Target, ComF operon protein 2 from Sporolactobacillus (possibly one domain of it): MIIHNMMEDAVKDILEKQWGNLSISCYCSECKMDVLAMSLNRLKPHYIRNRAGMMYTKANLMTEQSRATILTAIVESSKVVSAHPCHR

Starting minibinder, 63 residues: MSEVERFVAFMEKELKDASNSEKKQVLRLLINELKDEGKEAHAEAIAKMLKKVEEEERAEQSQ

The site lay mainly along the target's helical stretch from Glu64 to Lys79. Ala68, Thr69, Leu71, Thr72 and Val75 formed its uncharged middle, between Glu64, Gln65 and Arg67 at one end and Glu76 and Lys79 at the other. Lys17, Gln18 and Asn21 lined one side. The binder met this surface mostly with the first two of its three helices. All structures and binding outcomes here were predicted by computation, and none was measured.

The first design, F10L with E14V, was expected to be a far weaker binder than its parent, the best design so far and here the starting sequence. Binder Phe10 had rested against target Gln65, while binder Glu14 hydrogen-bonded to Thr69 and touched Thr72. The variant could not be placed reliably. Its shorter side chains may have reached the target poorly.

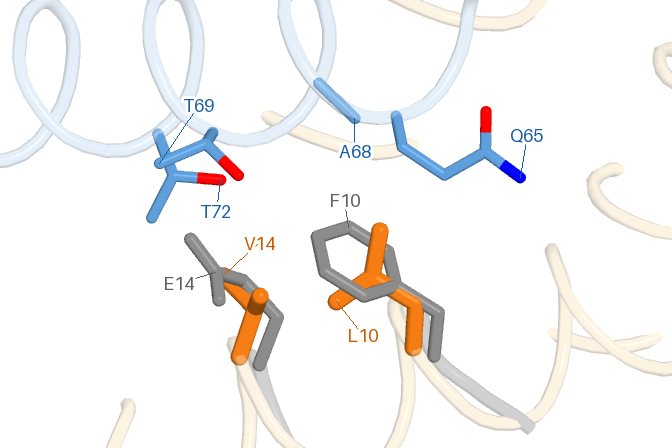
F10L and E14V near target Gln65, Ala68, Thr69 and Thr72, with old side chains gray, new ones orange and target residues blue. Each close-up shows one of several predicted models, with close polar atoms joined by dashes; the description keeps to bonds found in a majority of the models.

V26H with E37D also gave a much weaker predicted binder. In the parent's second helix, Val26 lay against target Val75 and Glu37 formed a salt bridge with target Arg67. No dependable complex emerged, though a polar ring plausibly fitted badly where the compact valine had been.

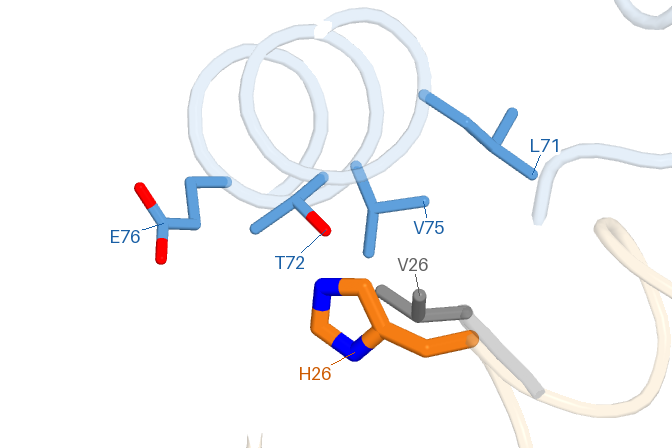
V26H beside target Leu71, Thr72, Val75 and Glu76.

The design combining F7M, D36E and H42E was expected to bind far more weakly. Binder Phe7 had covered target Glu64, Gln65 and Ala68, Asp36 had paired with target Lys17, and His42, in the third helix, had touched Glu64. The new arrangement was uncertain, but Glu42 may have been repelled by Glu64.

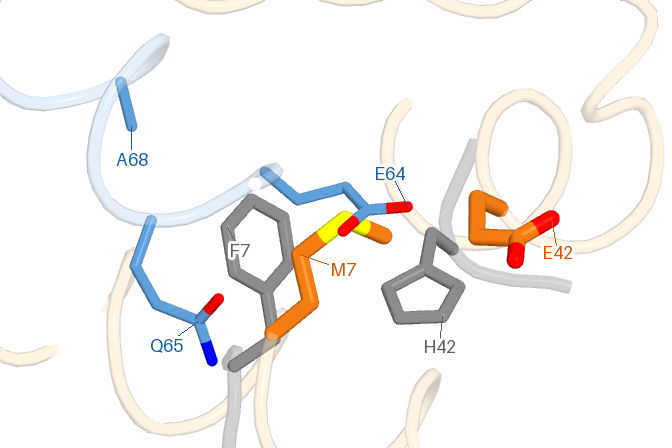
F7M and H42E with target Glu64, Gln65 and Ala68.

Together, S19D, Q25M and D36E left expected binding about the same. Asp19, in a binder loop, turned a glancing contact with target Lys79 into a salt bridge, and Met25 met target Val75 as glutamine had. Glu36, however, lost the salt bridge to target Lys17. Gain and loss may have cancelled, and the parent was retained.

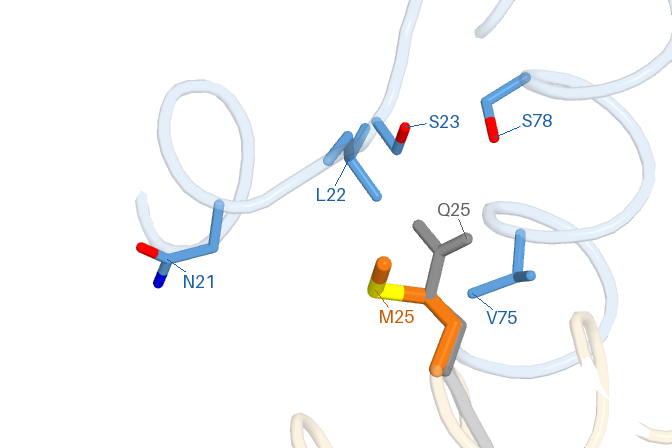
Q25M among target Asn21, Leu22, Ser23, Val75 and Ser78.

With E14A and L29I, a far weaker binder was expected. Alanine could not supply Glu14's hydrogen bond to target Thr69 or match its reach, and isoleucine reshaped a side chain that had fitted against target Gln18, Asn21 and Leu71. Without a trustworthy model of the complex, neither could be singled out.

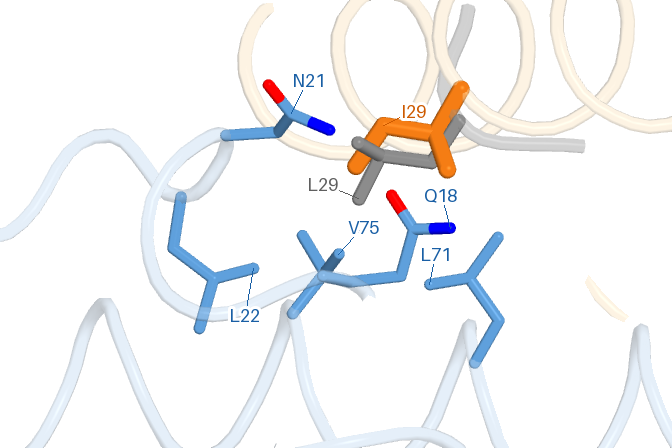
L29I with target Gln18, Asn21, Leu22, Leu71 and Val75.

The design carrying E14L and E37R was expected to be a stronger binder and became the parent. Leu14 gave up the hydrogen bond to target Thr69 and lay against Ala68 and Thr72, suggesting that a suitably sized nonpolar group could stand in for it. Arg37 formed a salt bridge with target Glu64 while staying against Arg67, now a like charge. Binder Glu22 also settled against target Glu76, another like charge. Either replacement could have supplied the gain.

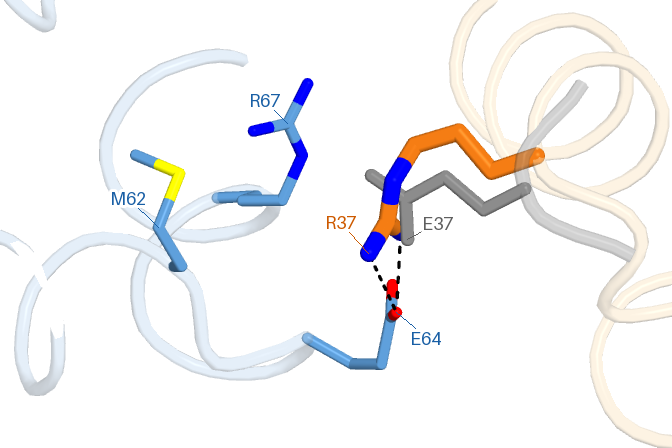
E37R beside target Met62, Glu64 and Arg67.

F7M and H42M together produced a stronger predicted binder, and both were carried forward. Met7 kept the contacts with target Glu64 and Gln65 but not Ala68. Met42 reached Glu64, whereas His42 had no steady partner in this parent. Binder Leu34 and Arg37 also closed against Glu64, although Leu14 left target Thr72, and Ser21 and Glu22 lost contacts with target Lys79. Since F7M had also accompanied D36E and H42E, that earlier loss probably owed more to its acidic companions.

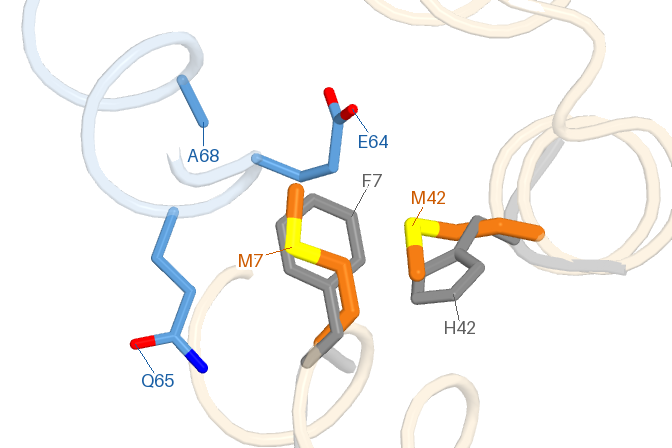
F7M and H42M with target Glu64, Gln65 and Ala68.

Adding V26T and K35R made little difference to expected binding, so the parent stood. Binder Val26 had touched target Thr72 and Val75, and the similarly shaped threonine kept only Thr72. Binder Glu22 shifted from target Glu76 to Val75 and Lys79, and Gln25 reached target Ser23, perhaps compensating. Neither side chain at position 35 engaged the target steadily.

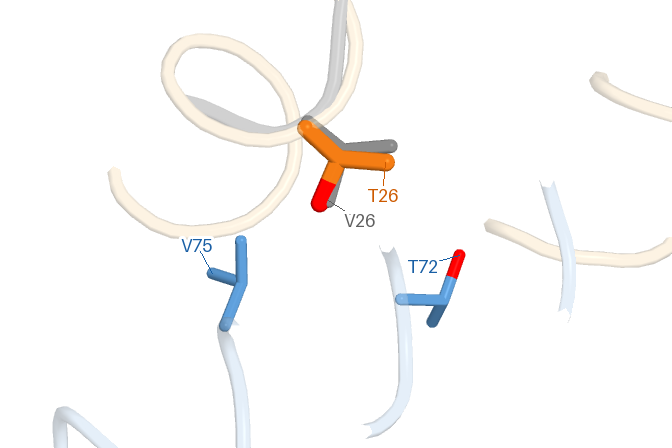
V26T next to target Thr72 and Val75.

The design with M7S, F10I and E22L was expected to be a much weaker binder. Ser7 lost methionine's contacts with target Glu64 and Gln65. Binder Leu34 and Arg37 no longer pressed against Glu64, and Leu30 left target Ala68. Ile10 still met Gln65, and Leu22 touched target Val75 as well as Glu76, so the small serine seemed the likeliest cause, though it was not tested alone.

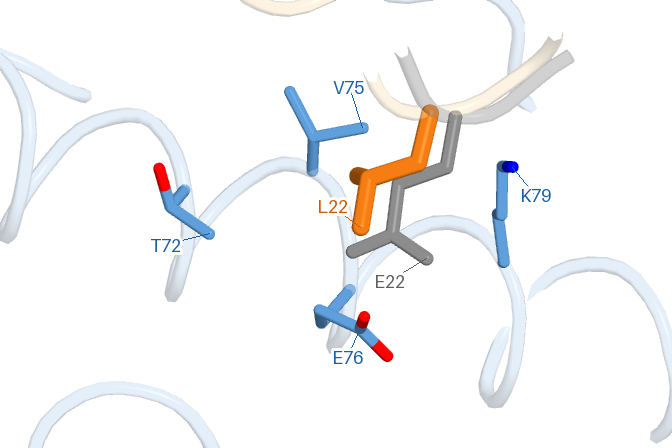
E22L near target Thr72, Val75, Glu76 and Lys79.

For V26Y with E33Y, the prediction was again a far weaker binder. The parent's Glu33 had formed salt bridges with target Lys17 and Arg67 and a hydrogen bond with Gln18. Tyrosine removed that charge, while the ring at position 26 may have crowded target Thr72 and Val75. The binder's placement was too uncertain to confirm either explanation.

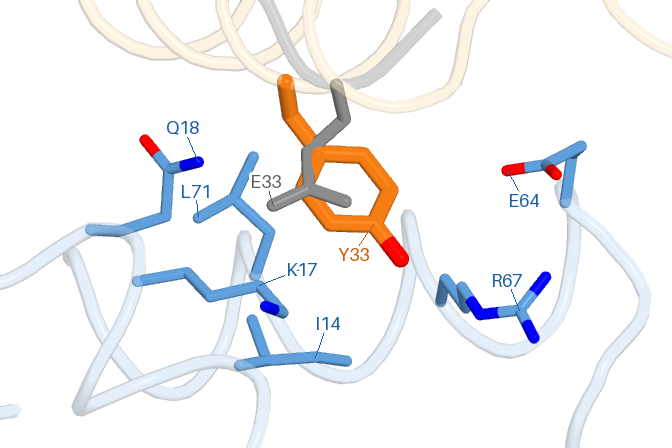
E33Y among target Ile14, Lys17, Gln18, Glu64, Arg67 and Leu71.

L15I and V26N were expected to weaken binding greatly. Binder Leu15 had only grazed target Thr72, whereas Val26 sat against both Thr72 and Val75. No reliable bound arrangement was found. Asparagine, more polar than valine and lacking its branch near the backbone, was the more plausible culprit.

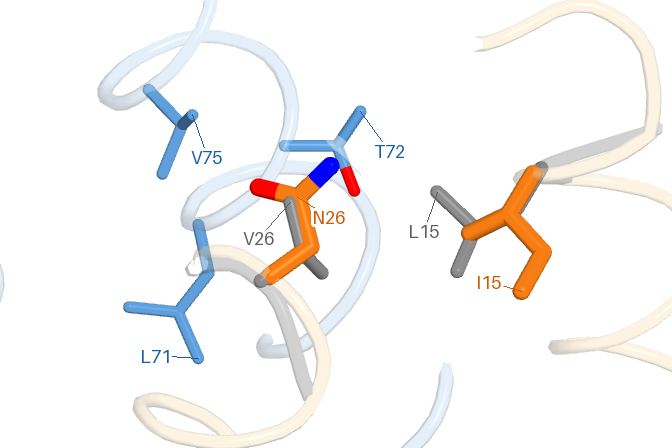
V26N and L15I laid onto the parent's pose, with target Leu71, Thr72 and Val75.

Pairing V26T with R37G gave a binder expected to be about as strong as the parent, and it was not adopted. Thr26 again touched only target Thr72, with binder Glu22 gaining Val75 and Lys79. Gly37 lost the salt bridge to target Glu64 but also escaped the like charge of Arg67, which suggested that arginine's net contribution was modest.

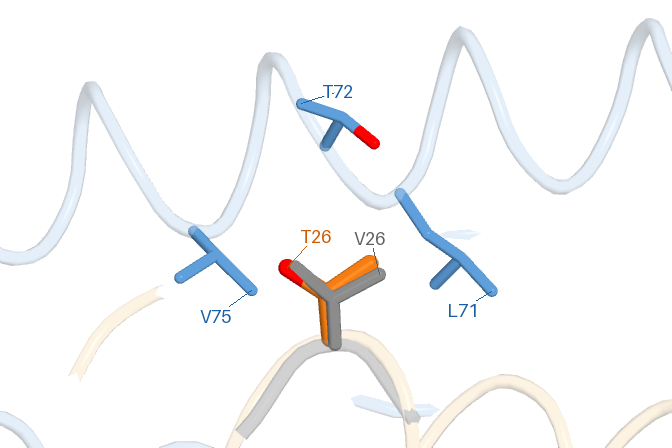
V26T with target Leu71, Thr72 and Val75.

Expected binding was likewise little changed by L14M and E22N, and neither was kept. Met14 spread across target Ala68, Thr69 and Thr72, where leucine had touched only Ala68. Asn22 removed the like-charge pairing with target Glu76 and met Lys79, to which binder Gln25 now hydrogen-bonded. The contacts did not explain the lack of gain.

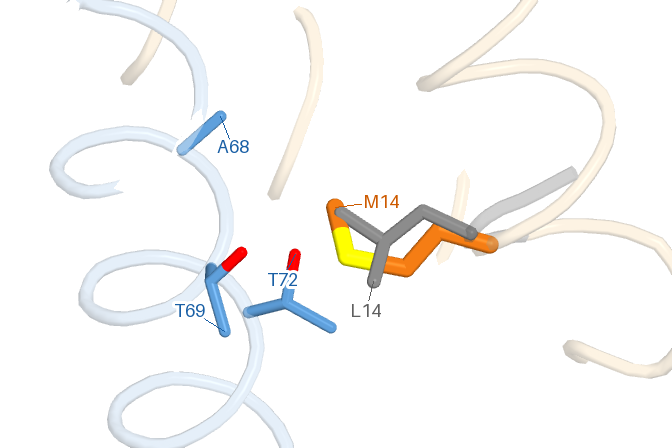
L14M beside target Ala68, Thr69 and Thr72.

L14F with D36S was expected to make a far weaker binder. Phe14 touched target Thr69 and Thr72 but left Ala68, and Ser36 offered target Lys17 a hydrogen bond in place of a salt bridge. Binder Arg37 also sat less snugly against target Glu64. The rigid ring, the lost charge or both could have been responsible.

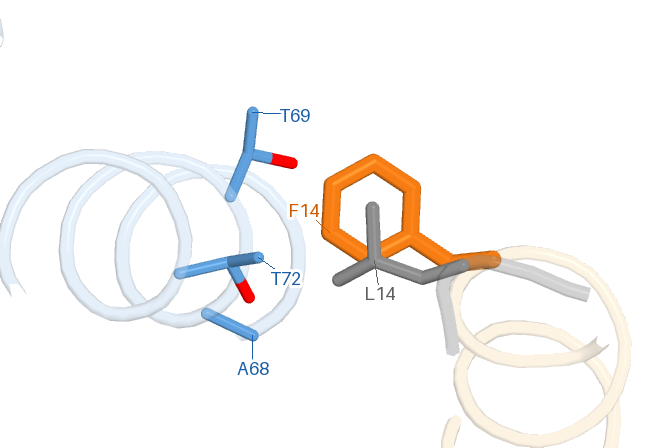
L14F beside target Ala68, Thr69 and Thr72.

The design combining E22V, V26T and E33S was expected to be a stronger binder and replaced the parent. Val22 lay against target Val75 and Glu76 without glutamate's repelling charge, and Thr26 kept target Thr72. Ser33 gave up the salt bridges to target Lys17 and Arg67 and merely brushed Gln18. Elsewhere in the binder, Leu14 reached Thr69, Ser21 hydrogen-bonded to Lys79 and Lys39 paired with Glu64, while Leu30 and Arg37 eased away from Leu71 and Glu64, respectively. V26T had appeared in designs with no net change, so the gain probably involved position 22, position 33 or the combination.

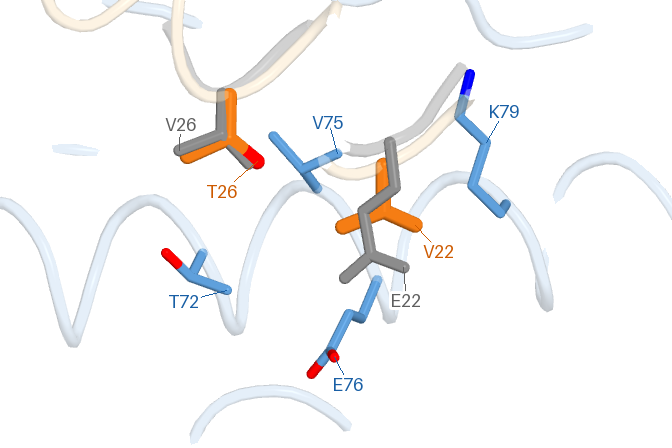
E22V and V26T with target Thr72, Val75, Glu76 and Lys79.

With E55A and E60A, the binder was expected to be neither stronger nor weaker, and the parent remained. Both positions lay in the binder's third helix and made no lasting target contact before or after replacement.

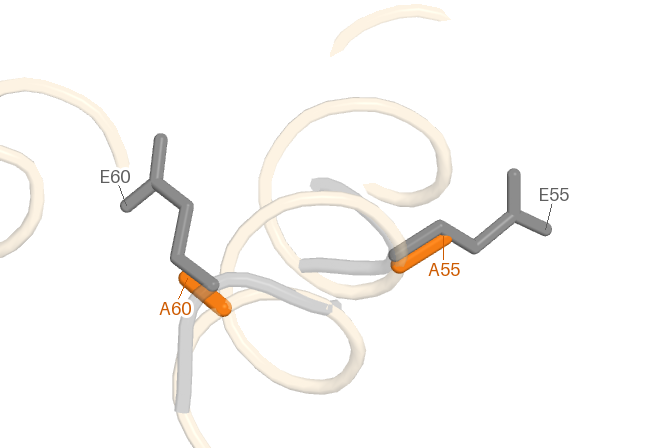
E55A and E60A, with no target residue close enough to be drawn.

The best design overall carried F7M, E14L, E22V, V26T, E33S, E37R and H42M. It was expected to be a far stronger binder than the starting design, and its interface was modelled with confidence.

Final sequence: MSEVERMVAFMEKLLKDASNSVKKQTLRLLINSLKDRGKEAMAEAIAKMLKKVEEEERAEQSQ

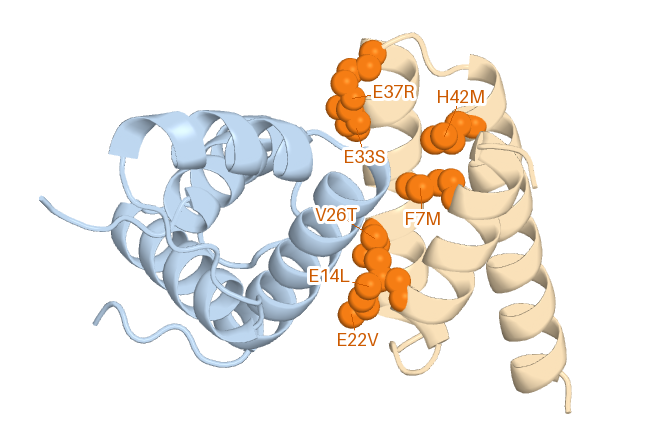
The whole final complex, with the target pale blue, the binder pale orange and side chains that differ from the start as orange spheres.

The predictions favored a largely nonpolar binder face along the target helix. Met7, Phe10, Leu34 and Met42 surrounded target Glu64 and Gln65, while Met11, Leu14 and Leu30 covered Ala68, and Leu29 met Asn21 and Leu71. Binder position 14 suited leucine or methionine, and position 26 a compact, branched valine or threonine. Uncharged Val22 sat beside target Glu76, although removing that charge did not always bring a gain. Polar contacts lined the ends, with binder Ser21 and Gln25 at Lys79, and Arg37 and Lys39 at Glu64. The salt bridges from positions 33 and 37 appeared dispensable.

The predictions disfavored designs with histidine, tyrosine or asparagine at binder position 26, alanine, valine or phenylalanine at 14, serine at 7 or 36, leucine or isoleucine at 10, isoleucine at 29, tyrosine at 33, or glutamate at 42. Each came with other replacements, so these cautions remained inferences from combinations.